The target was the delta subunit of ATP synthase from an unclassified Candidatus Omnitrophota bacterium. The site lay on helices in its N-terminal half, where a hydrophobic patch was bordered by charged side chains.

Target sequence: MKDLLAADRYAQALFEIARLTHQDEAFEAELESFSAALEETPALETFFKNPRLSLEEKKKYLVKVYPKRNHEIFETLVNFFMILFKKNRFYLIHEITRHFCRIADEANGRSTAEIRTAVALDLPSEAAIVSRLERMAGTKITVKKEIDSTLIGGVVIKLKNKILDGSVRNRLHLLTQALTQIRSI

The starting design was a 65-residue minibinder with two helices: MAEALLRFFKRRRRQLQAQAFQAFDRFDSGRITTSQLFDILERLDRQLDVVEVQIEIYEAILRSQ

Predicted complex (target, then binder):
Amino acid sequence: MKDLLAADRYAQALFEIARLTHQDEAFEAELESFSAALEETPALETFFKNPRLSLEEKKKYLVKVYPKRNHEIFETLVNFFMILFKKNRFYLIHEITRHFCRIADEANGRSTAEIRTAVALDLPSEAAIVSRLERMAGTKITVKKEIDSTLIGGVVIKLKNKILDGSVRNRLHLLTQALTQIRSI
Amino acid sequence: MAEALLRFFKRRRRQLQAQAFQAFDRFDSGRITTSQLFDILERLDRQLDVVEVQIEIYEAILRSQ
């Protein structure tokens, strides 16, 4: 819990900068791209996490590998990452990105839904779920899909926007129950 | 615009610090309870942590120029 609280504070700091500079979507895109690159290249993430490597070495490599799509955002993010290196908190990078996206969704009237299924959903079923969630929530939904083979069937939907009123939460429970009947076809 | 953002965040930090002093003053005079003081200080602690990160970012940017 302390690590999640720290990640939230870092994400909030970046998000406020993004709002003041009117670059919310661009910051989000850059963070997501960097986080995805680290997931695809575990050796790179291990390199940045290594406390035995100097800050100068990490900065040189960061500048070489960071996608340079927006120069104004690049300078801010590089210095933010350097703070994480100095404090030995780069291991929070994925949680920071997740929190940033959540905060951005809330600020822009979007909601995030985690959809866990025992088996992969086909595209029409996924689209139907998303469409129903958007109508129930009254906002656009960002979907994070996971396959969880430990589920005894059906679908688990977790909506992360805590500002939703109770009637939306009740409709989500009803939607989850209805989706357990998808396999009847 | 790094200089303008740093001044903005430093001003915000001063405002948050002033609110903390006001909360302690109200507690010392009996105007708020211990529980109310704790709630205020928890909120301010979170906000101060956030602004300190922002200040660190822009101080680092300006040093590299």
């Amino acid at each position: 819990m302390k690590d999640l609280l720290a990640a939230d504070r870092y994400a909030q700091a970046l998000f406020e900068i993004a709002r003041l500079t009117h670059q919310d979507e661009a910051f989000e895109a850059e963070l997501e791209s960097f986080s995805a690159a680290l997931e695809e290249t575990p050796a790179l993430e291990t390199f940045f996490k290594n406390p035995r490597l100097s800050l100068e070495e990490k900065k040189k490599y960061l500048v070489k590998v960071y996608p340079k799509r927006n120069h104004e955002i690049f300078e801010t993010l590089v210095n933010f990452f350097m703070i994480l290196f100095k404090k030995n908190r780069f291991y929070l990078i994925h949680e920071i990105t997740r929190h940033f996206c959540r905060i951005a969704d809330e600020a822009n009237g979007r909601s995030t839904a985690e959809i866990r299924t025992a088996v992969a959903l086909d595209l029409p079923s996924e689209a139907a779920i998303v469409s129903r969630l958007e109508r129930m929530a009254g906002t656009k939904i960002t979907v994070k899909k996971e396959i969880d083979s430990t589920l005894i069937g059906g679908v688990v939907i977790k909506l992360k926007n805590k500002i939703l009123d109770g009637s939306v939460r009740n409709r989500l429970h009803l939607l989850t129950q209805a989706l357990t009947q998808i396999r009847s076809i | 615009m790094a200089e303008a953002l740093l001044r903005f965040f430093k001003r915000r930090r001063r405002q948050l610090q002033a609110q903390a002093f006001q909360a302690f003053d109200r507690f010392d005079s009996g105007r708020i309870t211990t529980s109310q003081l704790f709630d205020i200080l928890e909120r301010l602690d979170r906000q101060l942590d956030v602004v300190e990160v922002q200040i660190e970012i822009y101080e680092a940017i300006l040093r590299s120029q």

Every structure and binding outcome described here was predicted by computation, and none was measured.

At the start, the binder's second helix laid Val50, Val53 and Ile57 along a target surface running from Arg9 past Ala13 to Phe80 and Ile83. From the first helix, Phe8 and Phe9 covered the target's Leu20. Each step made replacements in the template, meaning the best design so far, and was compared with it.

## Step 1: I57M and Y58W

With I57M and Y58W, computed binding went down sharply. In the template, the binder's Ile57 rested on the target's Phe80 and Ile83, and its neighbour Tyr58 lay against the target's Ile17. The variant could not be placed reliably, so its contacts were unknown. A flexible methionine and a larger ring may have fitted this patch poorly, and neither was kept.

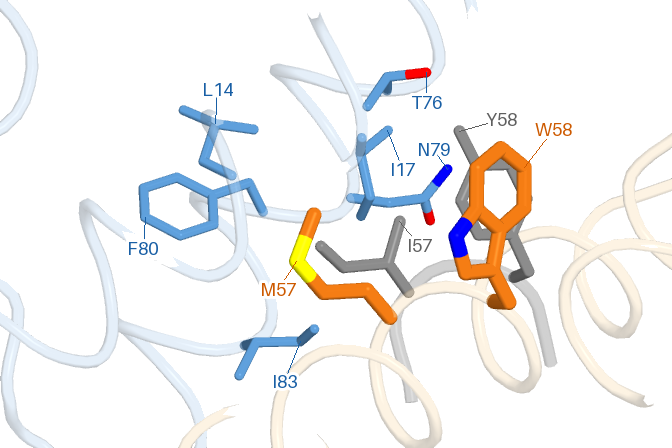
I57M and Y58W, with old side chains in gray, new ones in orange, and target residues including Ile17, Phe80 and Ile83 in blue. In every panel, a dashed line is a polar contact in that particular model; a bond that most other predictions lack is treated as absent in the text.

## Step 2: V53I and I57V

Computed binding held about level after V53I and I57V. On the second helix, Ile53 kept valine's contacts with the target's Tyr10 and Ala13, lost Phe80, and reached Arg9 and Ile185. The smaller Val57 still met the target's Phe80 and Ile83, although the binder's Glu56 slipped off Ile83. Adding a carbon at one position and removing one at another seemed an even trade, and the template stayed as it was.

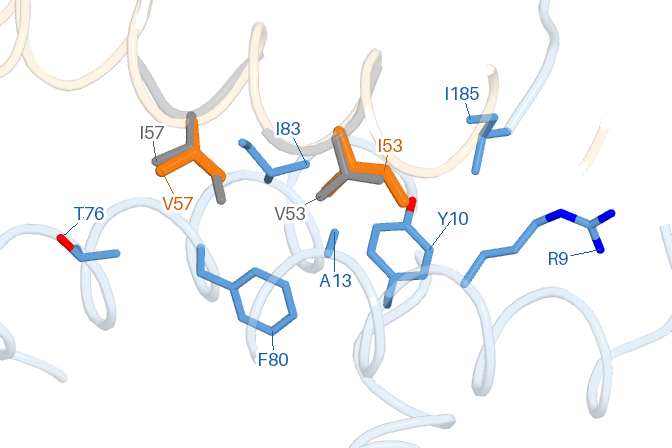
V53I and I57V near the target's Tyr10, Ala13, Phe80 and Ile83, with the old binder laid onto the new pose.

## Step 3: F8M, Q54V and E56Q

The replacements F8M, Q54V and E56Q sent computed binding down. Met8 only grazed the target's Leu20, where phenylalanine had nestled. Val54 still touched the target's Ala13 and Ile17, but could not make glutamine's hydrogen bonds to Glu16 and the Ala13 backbone. Gln56 exchanged a salt bridge with the target's Lys87 for a hydrogen bond to the backbone of Ile185.

The binder also shifted, bringing its Gln17 and Phe24 against the target's C-terminal region. That new packing apparently did not repay the losses, and the variant was dropped.

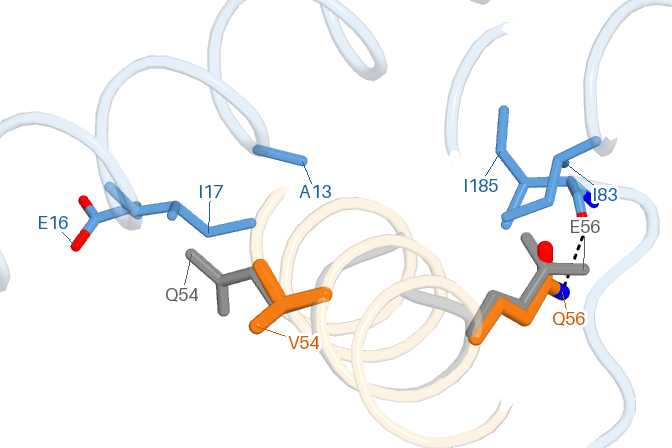
Q54V and E56Q near the target's Ala13, Glu16, Ile83 and Ile185, with the old binder laid onto the new pose.

## Step 4: Q54N and A60M

Pairing Q54N with A60M lowered computed binding. The shorter Asn54 kept the hydrogen bond to the target's Ala13 backbone but no longer reached Glu16. Met60 lay on the target's Met82 and Ile83, whereas alanine had touched Asn79. Polar contacts formed elsewhere with the target's Lys86 and Thr76, but the binder's Asp45 lost its salt bridge to Arg9, and Val53 left Phe80. Either replacement could have been responsible, and neither was carried forward.

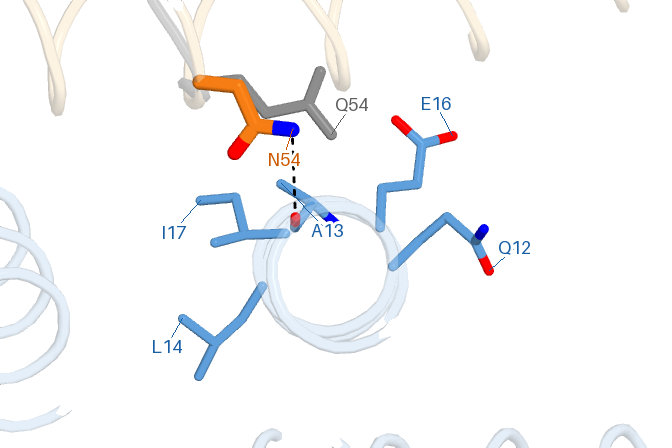
Q54N beside the target's Ala13, Glu16 and Ile17.

## Step 5: R46Q, V50T and I57V

Computed binding fell steeply with R46Q, V50T and I57V, all on the second helix. Arg46 had leaned on the target's Arg9, and Val50 had sat among Arg9, Gln12 and Ala13. No dependable pose emerged for the variant, which was discarded. Burying threonine's hydroxyl may have been costly, but that could not be separated from the change at 46 or the trimming of Ile57.

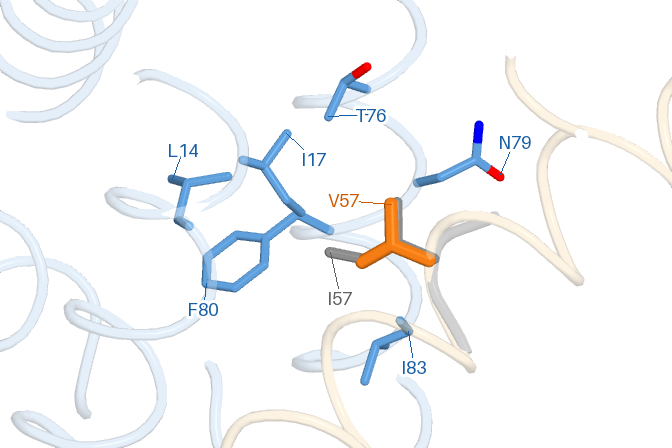
I57V among the target's Ile17, Thr76, Phe80 and Ile83.

## Step 6: F9M and D49L

After F9M and D49L, computed binding went far down. The binder's Phe9 had covered the target's Ile17 and Leu20, while Asp49 had formed a salt bridge with the target's Arg9. The variant's position was too uncertain to read contacts from. Still, leucine cannot pair with a charge and methionine lacks a broad ring, so both helices may have lost a foothold. The starting design remained the template.

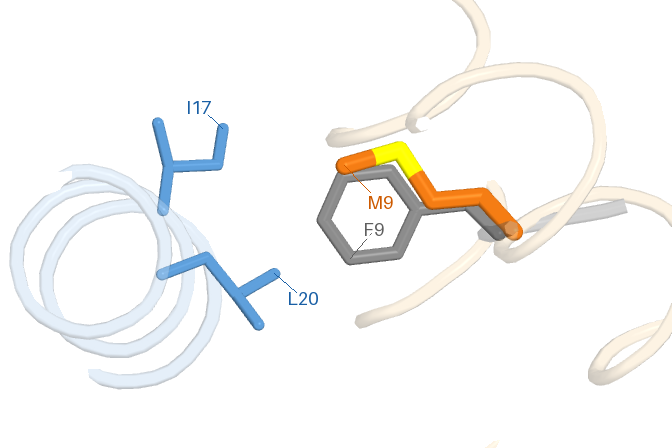
F9M next to the target's Ile17 and Leu20.

## Step 7: T33N and R46F

With T33N and R46F, computed binding went up. Binder position 33, in the loop, had no lasting target contact before or after. On the second helix, Arg46 had touched only the target's Arg9, whereas Phe46 spread across Asp8, Arg9 and Gln12.

An aromatic ring can lie on the carbon stems of polar side chains, and this replacement also removed a positive charge from beside the target's Arg9. That was a plausible explanation, though the loop replacement was not tested separately. Both entered the template.

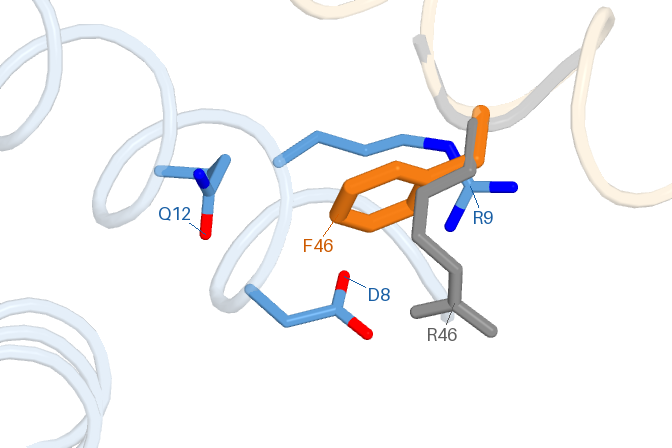
R46F against the target's Asp8, Arg9 and Gln12, with the old binder laid onto the new pose.

## Step 8: L5F, F46L and I61T

Together, L5F, F46L and I61T brought a large drop in computed binding. On the first helix, Phe5 settled on the target's Thr21, which leucine had only brushed. Leu46, however, held only the target's Arg9, giving up Asp8 and Gln12. Thr61 stayed against the target's Glu75 and replaced isoleucine's packing on Asn79 with a hydrogen bond. Reduced coverage by the second helix may have outweighed the gains, and the template did not change.

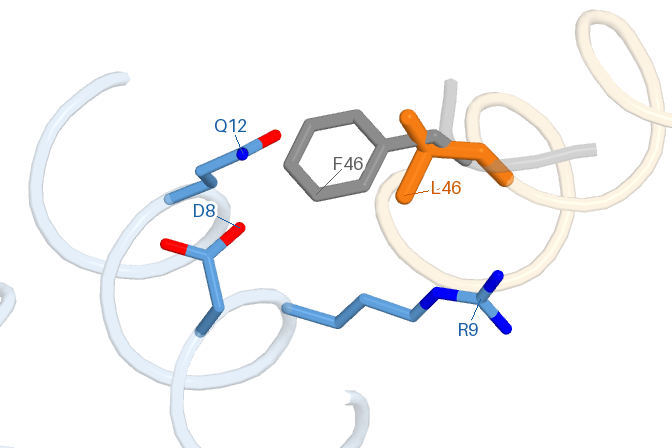
F46L beside the target's Asp8, Arg9 and Gln12.

## Step 9: F21L, V50I and I57Y

The combination of F21L, V50I and I57Y drove computed binding far down. The binder's Phe21 had no regular target contact, but Val50 lay close over the target's Ala13, and Ile57 in this template met Thr76, Phe80 and Ile83. Enlarging both interface residues may have crowded the fit, although there was no trustworthy pose to confirm it. None of the replacements was retained.

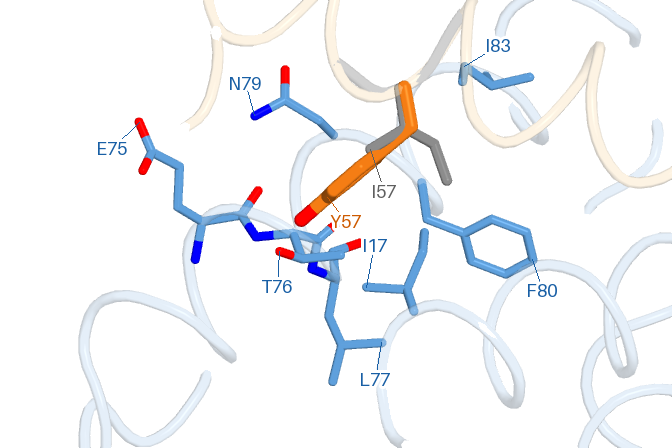
I57Y near the target's Thr76, Phe80 and Ile83, with the variant laid onto the earlier design's pose.

## Step 10: E56V and A60Y

E56V and A60Y took computed binding down by a wide margin. Val56 still touched the target's Ile83 but lacked glutamate's salt bridge to Lys87. Tyr60 kept alanine's contact with the target's Asn79, added Ile83 and hydrogen-bonded to Lys86, while the binder's Ile61 came away from Asn79. The lost charge pair, the added bulk or both could explain the fall, and the pair was set aside.

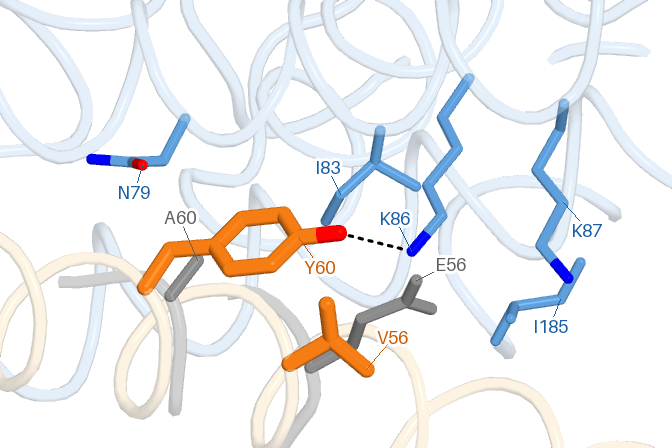
A60Y and E56V with the target's Asn79, Ile83, Lys86 and Lys87.

## Step 11: R12N and E42S

Following R12N and E42S, computed binding went down. Arg12 on the first helix had formed a salt bridge with the target's Glu16, and the short, neutral Asn12 found no stable partner. Binder position 42 made no consistent target contact in either form. The missing bridge was the most visible cost, apparently not offset by the binder's Met1 meeting the target's Thr21. The template stood.

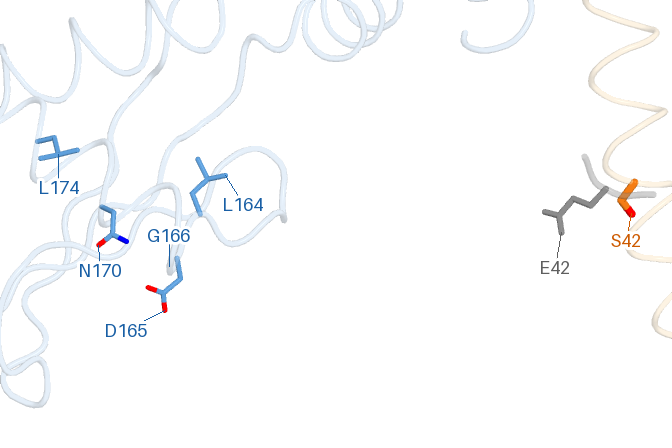
E42S with the target's Leu164, Asp165, Asn170 and Leu174.

## Step 12: L41Y, Q54Y and Q65E

When L41Y, Q54Y and Q65E were introduced, computed binding plunged. The binder's Leu41 had made no persistent contact, Gln54 had hydrogen-bonded to the target's Ala13 and Glu16, and Gln65 had skimmed its Glu75. The variant had no reliable placement and was not kept. Tyrosine may have been too bulky for glutamine's niche, and Glu65 may have been repelled by the target's Glu75.

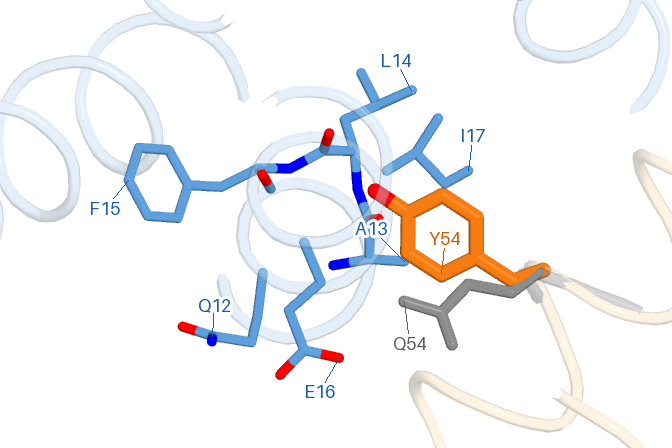
Q54Y near the target's Ala13, Glu16 and Ile17, with the variant laid onto the earlier design's pose.

## Step 13: I57L and Q65R

Pairing I57L with Q65R raised computed binding. Leu57 stayed on the target's Phe80 and Ile83 and traded Thr76 for Asn79, which the binder's Ala60 no longer touched. At the binder's tip, Arg65 turned a glancing contact with the target's Glu75 into a salt bridge.

Leucine has isoleucine's volume with a different branch point, so it may have adjusted the fit without crowding, while arginine supplied a complementary charge. Their shares of the gain were unknown, and both joined the template.

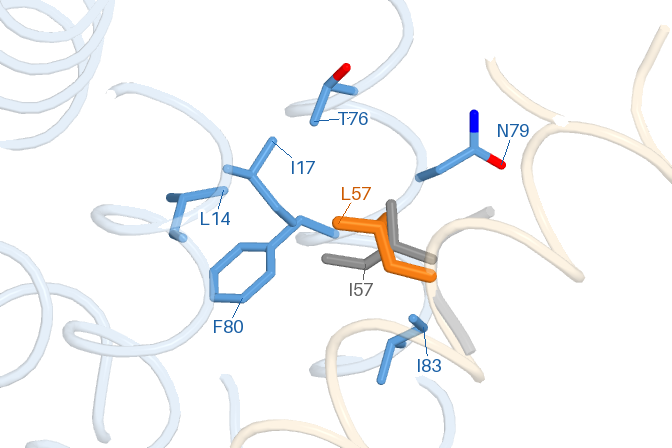
I57L among the target's Thr76, Asn79, Phe80 and Ile83.

## Step 14: F46L, L57W and I61Q

With F46L, L57W and I61Q, computed binding went down heavily. The replacements removed the ring over the target's Arg9, put a much larger side chain where Leu57 had met Phe80, and made polar a residue that had rested on the target's Glu75, Thr76 and Asn79. Any of these could have hurt, and the prediction gave no firm pose to distinguish them. The template was unchanged.

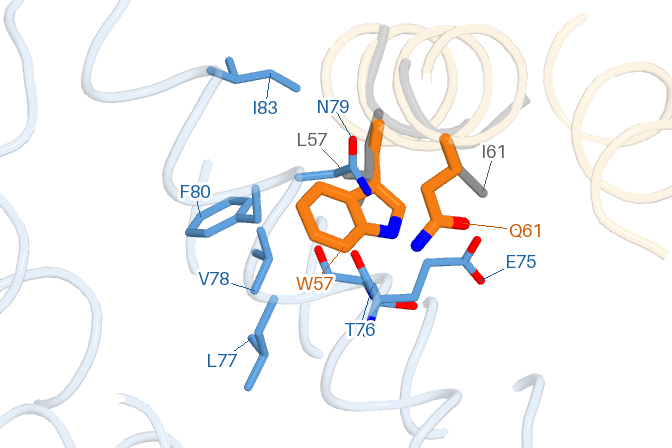
L57W and I61Q near the target's Glu75, Asn79, Phe80 and Ile83, with the variant laid onto the earlier design's pose.

## Step 15: V53I and L57F

V53I and L57F produced a steep fall in computed binding. Locally both added packing, Ile53 with the target's Arg9 and Phe57 with its Ile17. On the binder's first helix, however, Phe8 lost the target's Leu20, Phe9 lost Ile17, and Arg12 lost its bridge to Glu16. Extra bulk on the second helix may have propped the first away from the surface. The variant was dropped.

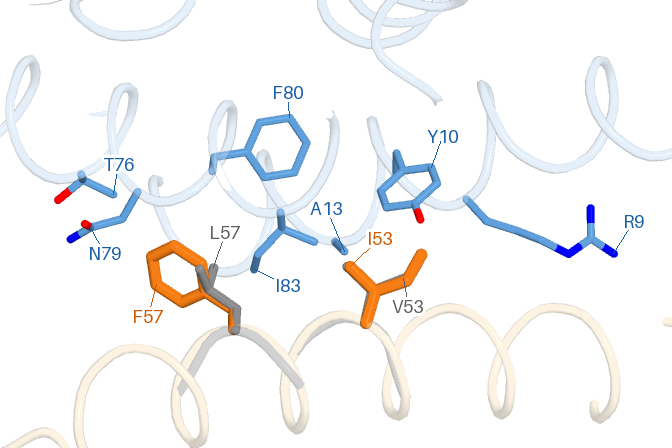
L57F and V53I near the target's Arg9, Tyr10, Phe80 and Ile83, with the old binder laid onto the new pose.

## Step 16: D45P and F46T

The replacements D45P and F46T pushed computed binding far down. Pro45 gave up aspartate's salt bridge with the target's Arg9 and found nothing steady in its place. Thr46 touched and hydrogen-bonded to that arginine but did not reach Asp8 or Gln12 as the ring had. Proline also lacks a backbone NH and may have disturbed the second helix. Neither replacement was kept.

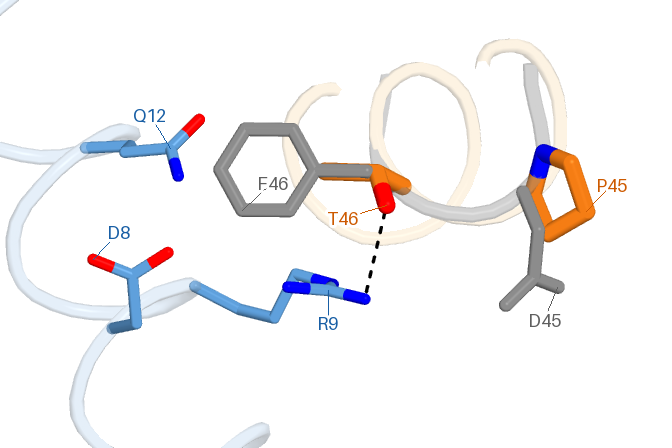
F46T and D45P beside the target's Asp8, Arg9 and Gln12.

## Step 17: R31A, T34E and V53I

After R31A, T34E and V53I, computed binding went up. Binder positions 31, in the loop, and 34, at the start of the second helix, had no sustained target contact before or after. Ile53 kept the target's Tyr10 and Ala13 and added Arg9.

The contacts did not fully explain the gain, since V53I had also appeared in a level result and a steep fall. Isoleucine may have suited Leu57 as a neighbour, or the other replacements may have helped through charge or helix stability. All three were carried forward.

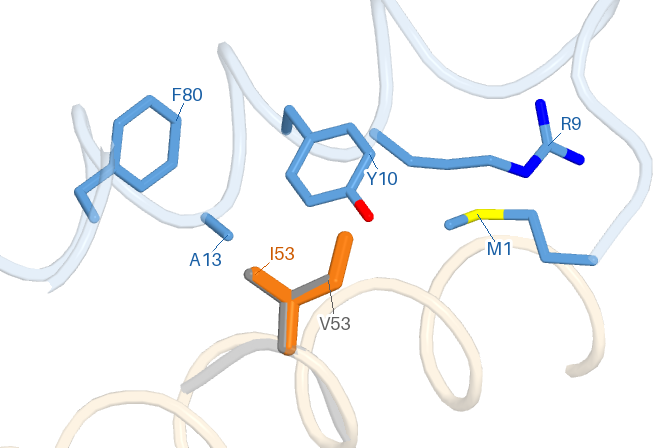
V53I among the target's Arg9, Tyr10, Ala13 and Phe80.

## The resulting design

The best design carried R31A, T33N, T34E, R46F, V53I, I57L and Q65R: MAEALLRFFKRRRRQLQAQAFQAFDRFDSGAINESQLFDILERLDFQLDVVEIQIELYEAILRSR

Its computed binding was far above that of the start, and its interface was predicted with confidence.

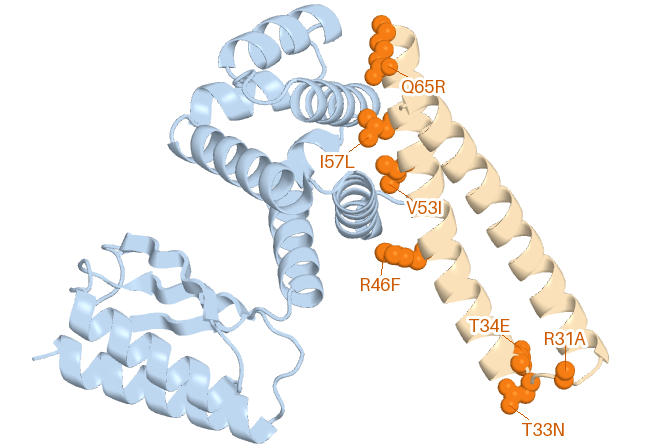
The whole final complex, with the target in pale blue, the binder in pale orange, and side chains that differ from the start as orange spheres.

## What this target wants

The predictions favored a row of modest aliphatic side chains on the binder's second helix: Val50 and Ile53 around the target's Ala13, Leu57 on Phe80 and Ile83, and Ile61 by Thr76 and Asn79. Aromatic rings suited the flanks, with Phe46 across the target's Asp8, Arg9 and Gln12, and Phe8, Phe9 and Tyr58 over the patch formed by Ile17 and Leu20.

Around that core, they favored matching polar partners. The binder's Asp45 and Asp49 paired with the target's Arg9, Arg12 with Glu16, Glu56 with Lys87, and Arg65 with Glu75. Glutamine at binder position 54 had the reach to hydrogen-bond to both Glu16 and the Ala13 backbone.

Because replacements always came in groups, the warnings for single positions are inferences. The predictions favored avoiding aromatics or methionine at 57, bulky residues at 60, polar ones at 61, smaller substitutes for the phenylalanines, any of the tested substitutes for Gln54, and replacements that removed a salt bridge.